Our starting design was a nanobody, modelled against the loops and strands of a winged helix-turn-helix domain-containing protein from an unclassified Actinocorallia. Every structure and outcome here was computed, so the effects on binding are plausible guesses rather than measurements.

The target: MSSPERINRTSRVPPYLQLADVLRERIDALMDGELLPSISRLMAEFNVGRGVVRNALAELERDGLVVVEAGVGAFRRPRPPQAAIPAAPGDTVSTRPPTATERRYYDLPPSVSMLVLRRAGQKEDEAYPGDRTVIRITDSPG

The starting nanobody: QVQLQESGGGLVQPGGSLRLSCAASGTGANVDAMGWYRQAPGKERELVASIFSGDSKYYAESVEGRFTISRDNVKNTLYLQMNSLKPEDTAMYYCRDLVRKSWGQGTQVTVSS

The predicted pose of the binder on its target:
Amino acid sequence: MSSPERINRTSRVPPYLQLADVLRERIDALMDGELLPSISRLMAEFNVGRGVVRNALAELERDGLVVVEAGVGAFRRPRPPQAAIPAAPGDTVSTRPPTATERRYYDLPPSVSMLVLRRAGQKEDEAYPGDRTVIRITDSPG
Amino acid sequence: QVQLQESGGGLVQPGGSLRLSCAASGTGANVDAMGWYRQAPGKERELVASIFSGDSKYYAESVEGRFTISRDNVKNTLYLQMNSLKPEDTAMYYCRDLVRKSWGQGTQVTVSS
């Protein structure tokens, strides 16, 4: 029997990464705190082993999309409030790992990086948490 | 860092009631995804109840219908109303922030005649 979201075992991409990608789309549609299907149901739905499901969930947890909790299951991590930071043509944006202070201050998931904004003509960098920051490009400098 | 402080435990007779509280404080504290756990002597901690955004709630089978989880988002406080208490409910009860994976210090509940 075929499924539209079946894991492609001939792909060079490991099954657990393929599963993580499929689950991202479902997770985007979940409300904060909503549970994902159980590991057993995911194993059955995608015809994959327990290790594949656990590894997929671990990837999603590292990315800050879900939390896996014994006795609860996997649930959609509550989204932090989003902030928009204006930028203009000529500004640059890069990323870097957070410092220990930044990680604790923002309570960052392990895979989340800082966005570093360097405004044209300025020497100081601005750093923003990457999981809750939108850089909005405008044509009108303030 | 978030700190969790439980209160409201005590000694109660079978059939009695207790209300536990857990105050969350510190930078970024909230009660958006929280759980109550308990640990009886010689046993592992187990989930008792959890509450998520939108007030979705989960209860362990052993407490469903007897315990009620709730919260006050203004006070950043989590509650557990425990009714019809039984001796097997005797345990140290812990508050947990499910996102930050942090624990409170616990409050003892003892149910005995």

Numbering runs sequentially along each chain, with no antibody scheme. In CDR2, binder Phe52 lay against target Gly33, Val72 and Phe75, and Ser53 against target Asp32. In CDR1, binder Ala33 also touched Phe75, while Thr27 reached target Tyr105. From the framework, Leu47 met target Val72 and Tyr37 hydrogen-bonded to target Glu69.

In CDR3, Arg96 formed a salt bridge with Glu69, Leu98 covered Glu69 and Phe75, Val99 met target Arg77 and Pro78, and Arg100 touched target Asp107. Binder Lys101 paired with target Glu61 and hydrogen-bonded to the backbone of target Val68.

Each step edited the binder and was compared with the incumbent, the best design up to then.

## Step 1: Position 32

The predicted effect of p.Asp32Lys on affinity was detrimental. Binder Asp32, in CDR1, had only grazed target Pro78, and the variant could not be placed reliably. A positive charge near target Arg79 may have been unwelcome.

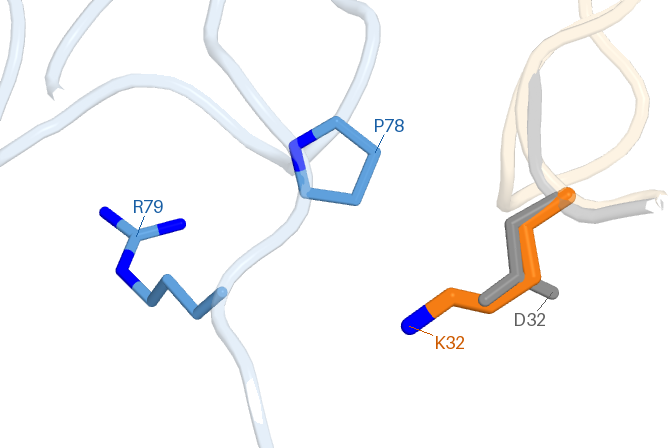
Here p.Asp32Lys is overlaid on the earlier pose near target Pro78 and Arg79, with the old side chain gray, the new orange and target residues blue. Dashes in these pictures mark polar contacts in a single prediction; the text counts only contacts that most of the models share.

## Step 2: Position 52

Next came p.Phe52Ser, and predicted affinity worsened sharply. The CDR2 ring had covered target Gly33, Val72 and Phe75; with serine, no dependable pose emerged. A small polar side chain presumably could not replace that broad nonpolar surface.

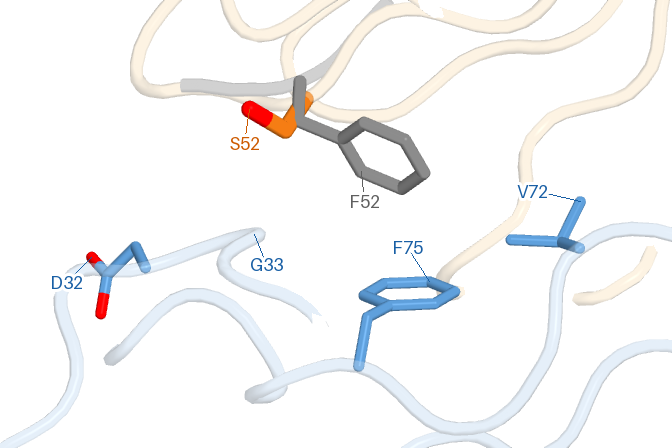
The p.Phe52Ser edit is overlaid on the earlier pose beside target Asp32, Gly33, Val72 and Phe75.

## Step 3: Positions 29 and 100

The variant with p.Ala29Ser and p.Arg100Glu was predicted to engage the target far less strongly than the incumbent. Binder Ala29 had no lasting contact, Arg100 had touched target Asp107, and the new placement was uncertain. Glutamate facing aspartate could repel, although the edits were not separated.

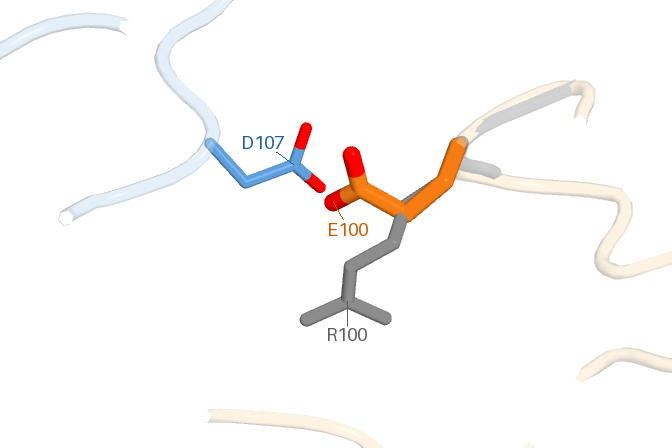
The p.Arg100Glu edit is overlaid on the earlier pose by target Asp107.

## Step 4: Position 53

When p.Ser53His was applied, predicted binding went down steeply. Binder Ser53 had nestled against target Asp32, and histidine left the pose unresolved. Its ring may have been too bulky so close to the target's loop.

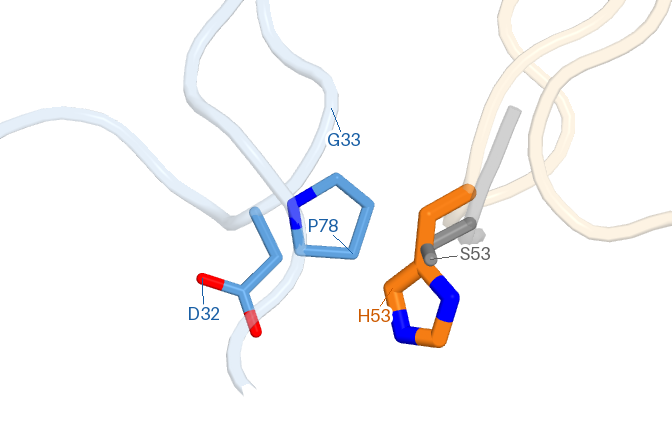
The p.Ser53His edit is shown with target Asp32, Gly33 and Pro78.

## Step 5: Position 100

With p.Arg100Tyr, the design likely ranked far below the incumbent as a binder. Tyrosine replaced the CDR3 arginine beside target Asp107, and no clear pose remained. Since neutral and acidic replacements had both appeared in poor variants, the positive charge may have mattered.

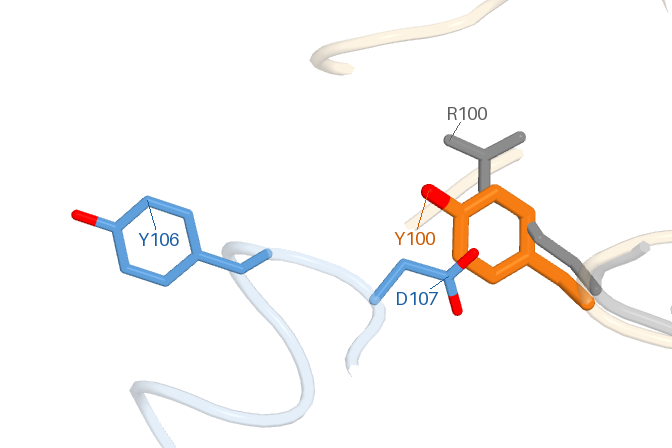
The p.Arg100Tyr edit is overlaid on the earlier pose near target Tyr106 and Asp107.

## Step 6: Position 33

For p.Ala33Val, the computed effect on affinity was beneficial, and it became the incumbent. Valine kept alanine's contact with target Phe75 and also reached target Gly33.

Nearby, binder Phe52 traded Gly33 for target Leu35. Binder Ser53 exchanged simple packing on target Asp32 for a hydrogen bond to its backbone, and gained a backbone-to-backbone bond with Gly33. Binder Thr27 let go of target Tyr105. The gain may have come as much from this reseating of CDR2 as from the added nonpolar bulk.

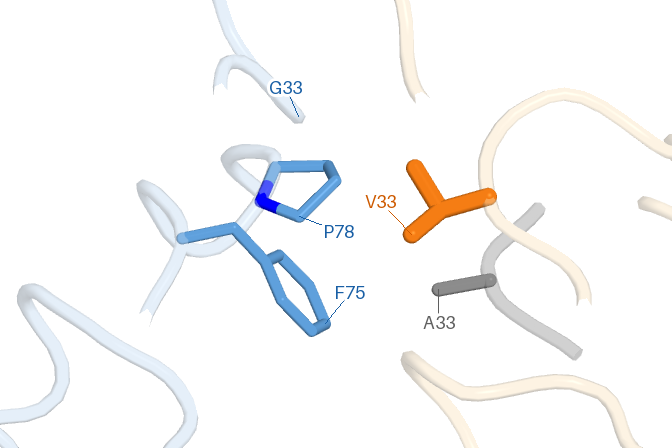
The p.Ala33Val edit is shown with target Gly33, Phe75 and Pro78.

## Step 7: Positions 50, 58, 98 and 99

We logged p.Ser50Arg, p.Tyr58Thr, p.Leu98Arg and p.Val99Ile together, and predicted affinity worsened greatly. Binder Ser50 and Tyr58 had merely brushed target Val72 and Gly71, respectively. Leu98 had rested on target Glu69, Val72 and Phe75, and Val99 on Phe75 and Pro78. The variant found no convincing pose. Long, charged arginines might suit this largely nonpolar patch poorly, but no edit could be singled out.

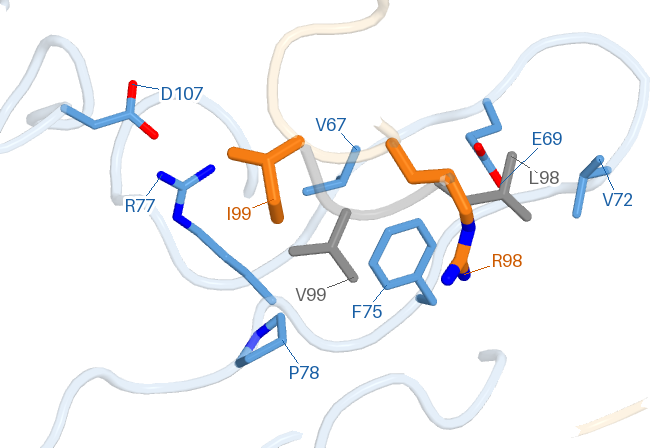
The p.Leu98Arg and p.Val99Ile edits are shown with target Val67, Glu69, Val72, Phe75, Arg77, Pro78 and Asp107.

## Step 8: Position 98

The p.Leu98Phe variant engaged the target far less strongly than the incumbent, according to the prediction. Leucine had fitted against target Glu69, Val72 and Phe75, whereas phenylalanine gave no trustworthy placement. In this background the ring may have lacked room, since binder Val33 also pressed on Phe75.

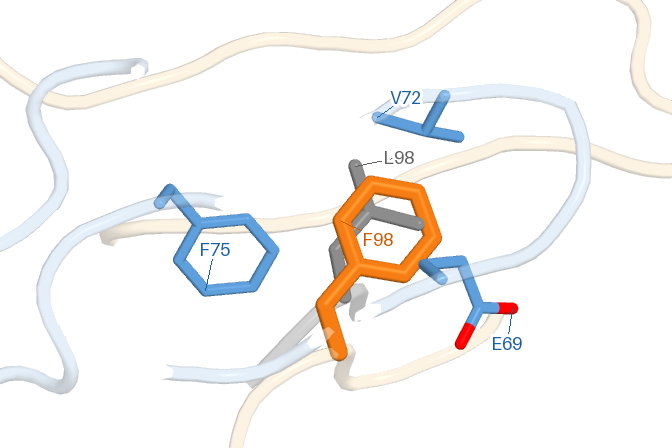
The p.Leu98Phe edit is shown with target Glu69, Val72 and Phe75.

## Step 9: Positions 32, 33, 53 and 98

Once p.Asp32Tyr, p.Val33Ala, p.Ser53Thr and p.Leu98Phe were applied, modelled binding went up, and the whole set was carried forward. Binder Tyr32 reached target Pro78, where aspartate had held no stable contact. Binder Ala33 kept target Phe75 but released Gly33. Thr53 retained serine's hydrogen bonds and its contacts with target Met31 and Gly33, adding Glu34. Phe98 covered the same residues as leucine. In the framework, Tyr37 lost its bond to target Glu69, and Leu47 its contact with Val72.

So the phenylalanine that fared badly alone was accommodated here. Perhaps the return to alanine made room, though no single edit could take the credit.

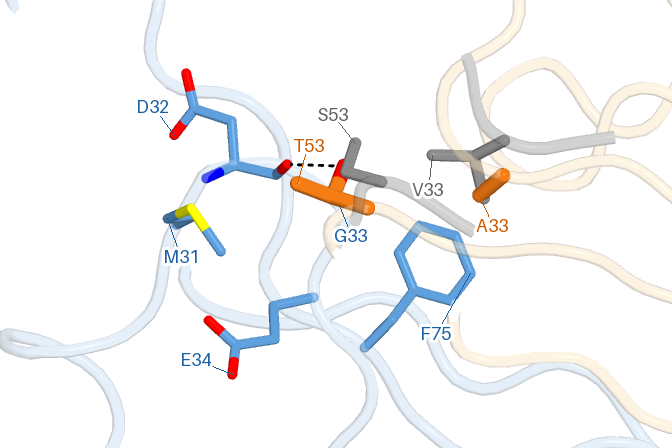
The p.Ser53Thr and p.Val33Ala edits are shown with target Met31, Asp32, Gly33, Glu34 and Phe75.

## Step 10: Position 52

With p.Phe52Val, the binder was predicted to rank well below the incumbent. Phenylalanine had spanned target Leu35, Val72 and Phe75; valine reached only Phe75. Binder Thr53 lost target Met31 and its backbone bond with Gly33, and binder Val99 slipped off Phe75. A new salt bridge from binder Arg100 to target Asp107 did not compensate. Being nonpolar was apparently not enough here.

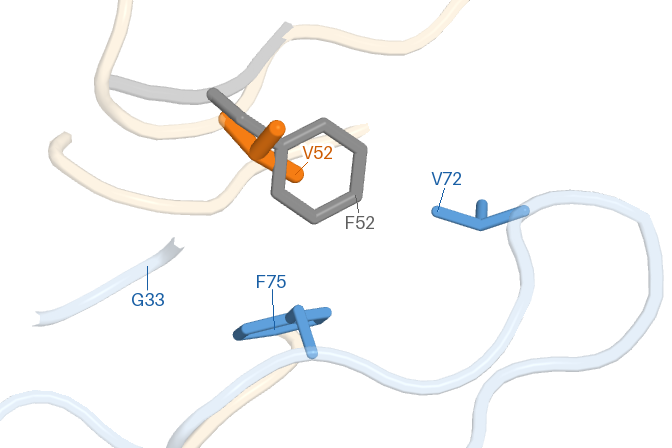
The p.Phe52Val edit is shown with target Gly33, Val72 and Phe75, the old binder overlaid on the new pose.

## Step 11: Positions 53, 54, 98 and 99

The expected effect on affinity of p.Thr53Ile, p.Gly54Ser, p.Phe98Glu and p.Val99Ser was severely detrimental. Binder Thr53 had bonded to the target's loop, Gly54 had skimmed target Met31, and Phe98 and Val99 had shared target Phe75. No reliable pose survived. Removing a hydroxyl, stripping nonpolar cover and bringing an acid near target Glu69 could each have contributed.

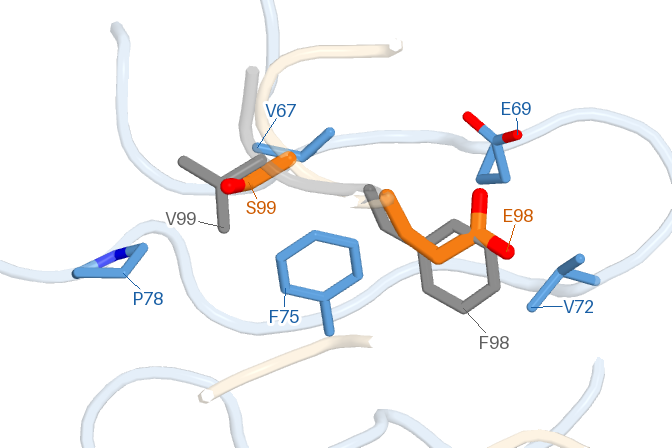
The p.Phe98Glu and p.Val99Ser edits are overlaid on the earlier pose by target Val67, Glu69, Val72, Phe75 and Pro78.

## Step 12: Position 52

We logged p.Phe52Met, and computed affinity worsened by a wide margin. Methionine touched target Gly33 and Phe75 but missed Leu35 and Val72. Binder Thr53 lost target Met31, Glu34 and the backbone bond with Gly33, even as binder Tyr37 bonded to target Glu69 and Arg100 paired with Asp107. A flexible chain seemingly could not seat CDR2 as the flat ring did.

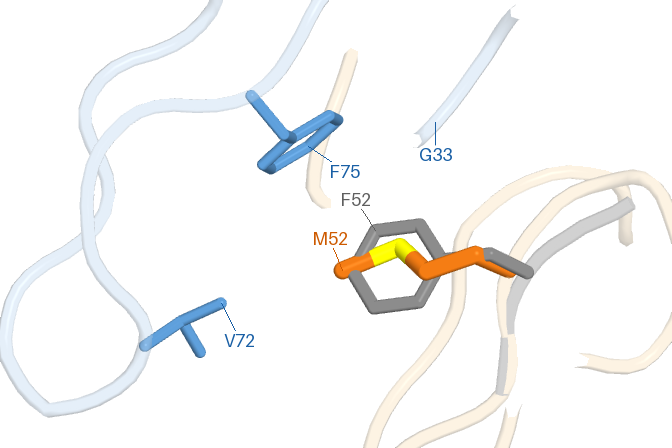
The p.Phe52Met edit is shown with target Gly33, Val72 and Phe75, the old binder overlaid on the new pose.

## Step 13: Positions 32, 52, 53 and 98

The variant carrying p.Tyr32Arg, p.Phe52Leu, p.Thr53Ser and p.Phe98Trp was modelled to engage the target much less strongly than the incumbent. The edits altered the side chains facing target Pro78, the loop around Gly33, and Val72 and Phe75, leaving the pose in doubt. Losing the Phe52 ring was a plausible cause, but it was not isolated.

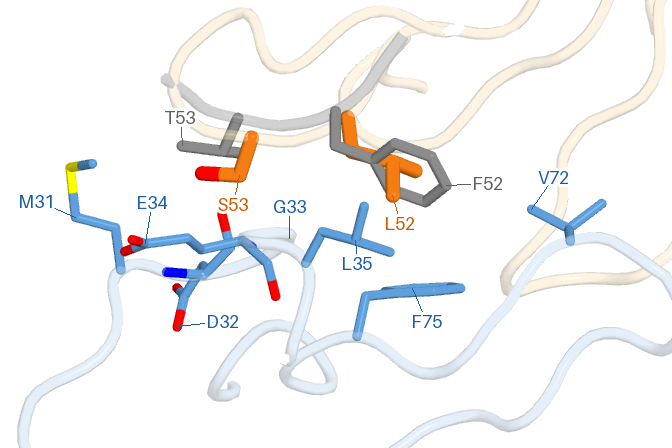
The p.Phe52Leu and p.Thr53Ser edits are overlaid on the earlier pose by target Met31 through Leu35, Val72 and Phe75.

## Step 14: Position 53

When p.Thr53Leu was applied, expected binding fell steeply. Threonine had tucked against target Met31, Gly33 and Glu34 while bonding to the backbone of target Asp32. Leucine, which gave no settled pose, is larger and lacks a hydroxyl; either difference could have mattered.

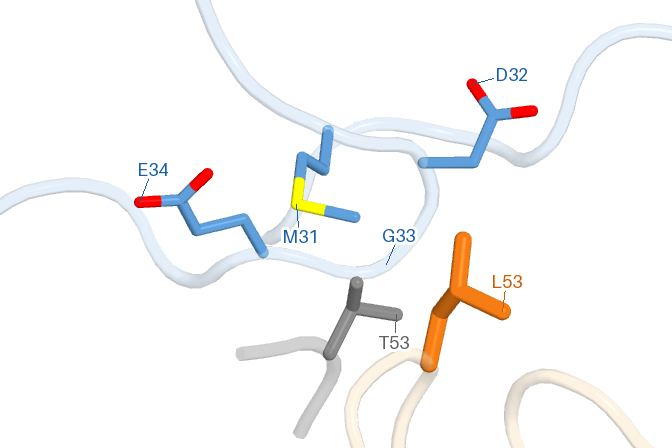
The p.Thr53Leu edit is shown with target Met31, Asp32, Gly33 and Glu34.

## Step 15: Position 53

With p.Thr53Ile, the design likely ranked far beneath the incumbent as a binder. Threonine's hold on the target's loop gave way to an uncertain placement. Isoleucine branches like threonine but has an ethyl group in place of the hydroxyl, which suggested that branching alone was insufficient.

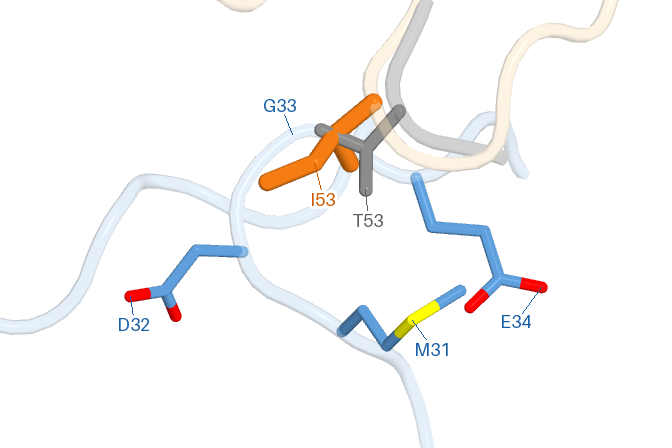
The p.Thr53Ile edit is overlaid on the earlier pose by target Met31, Asp32, Gly33 and Glu34.

## Step 16: Positions 33, 52, 53 and 98

Together, p.Ala33Thr, p.Phe52Ile, p.Thr53Ile and p.Phe98Met had a strongly detrimental effect on predicted affinity. Binder Ala33, Phe52 and Phe98 had surrounded target Phe75, with Thr53 holding the neighbouring loop, and the variant could not be positioned with confidence. Isoleucine at 53 had been costly alone, so the other edits were hard to judge.

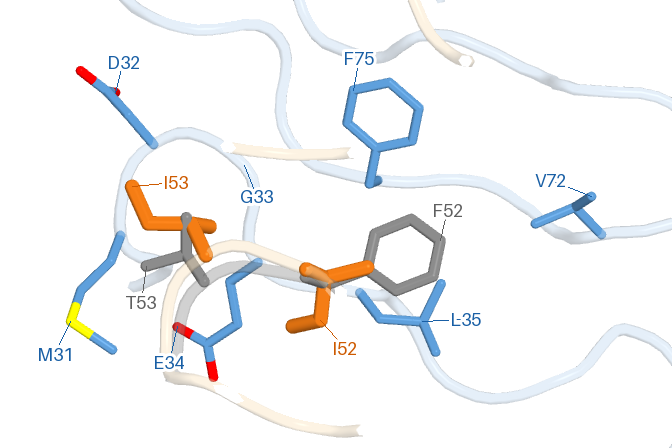
The p.Thr53Ile and p.Phe52Ile edits are overlaid on the earlier pose by target Met31 through Leu35, Val72 and Phe75.

## Step 17: Positions 31 and 58

We logged p.Val31Leu with p.Tyr58Asn; predicted affinity improved, and both entered the incumbent. Binder position 31, in CDR1, made no persistent contact before or after. In CDR2, Asn58 just brushed target Leu35, where tyrosine had held nothing. Binder Tyr32 gained target Gly33, while Thr53 lost Glu34. These small shifts did not clearly explain the gain.

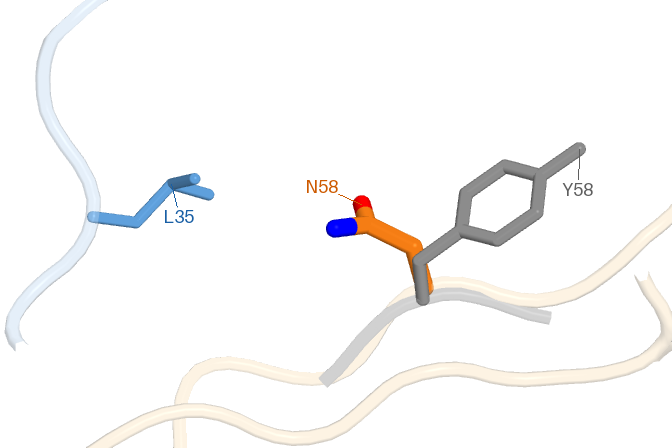
The p.Tyr58Asn edit is shown with target Leu35.

## Step 18: Position 53

The p.Thr53Ser variant was predicted to engage the target about as strongly as the incumbent, which stayed in place. Serine kept the hydrogen bonds to target Asp32 and Gly33 and the contacts with Met31 and Gly33, trading packing on Asp32 for Glu34. Threonine's methyl group appeared dispensable.

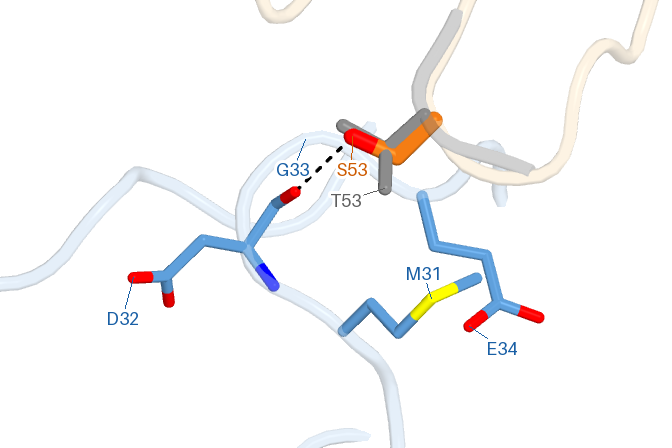
The p.Thr53Ser edit is shown with target Met31, Asp32, Gly33 and Glu34.

## The design and its target

The best design came from step 17: QVQLQESGGGLVQPGGSLRLSCAASGTGANLYAMGWYRQAPGKERELVASIFTGDSKNYAESVEGRFTISRDNVKNTLYLQMNSLKPEDTAMYYCRDFVRKSWGQGTQVTVSS

It carried p.Val31Leu, p.Asp32Tyr, p.Ser53Thr, p.Tyr58Asn and p.Leu98Phe. It was predicted to bind far better than the start, with a confidently modelled interface.

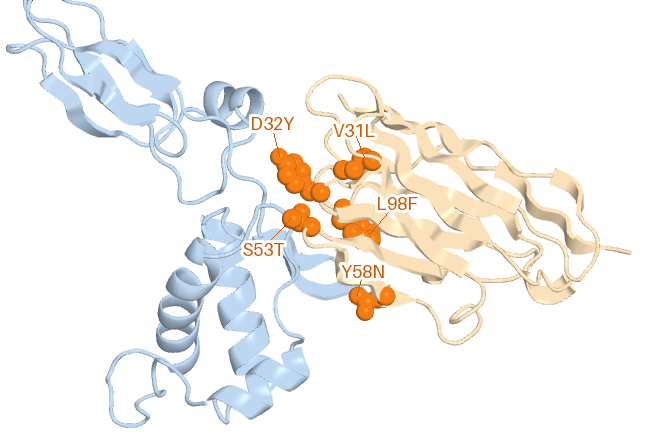
The whole final complex is shown with the target pale blue, the binder pale orange and side chains that differ from the start as orange spheres.

The predictions favored nonpolar cover around target Phe75 and Val72, supplied by binder Ala33, Leu47, Phe52, Phe98 and Val99. Position 52 called for phenylalanine, which also reached target Leu35; serine, valine and methionine each fared far worse. Position 53 called for a small hydroxyl side chain, serine or threonine, bonding to the backbone of the target's loop.

Around that core, binder Tyr32 lay on target Asp32, Gly33 and Pro78. Binder Arg96 and Lys101 formed salt bridges with target Glu69, and Lys101 bonded to the Val68 backbone, although neither position was varied. Arg100 seemed worth keeping despite having no steady contact in the final model.

The predictions argued against histidine, leucine or isoleucine at 53, against lysine at 32 and, less directly, against charge at 98. They also suggested choosing sizes at 33 and 98 together, since Phe98 fared badly alongside Val33 but was accommodated in a design with Ala33.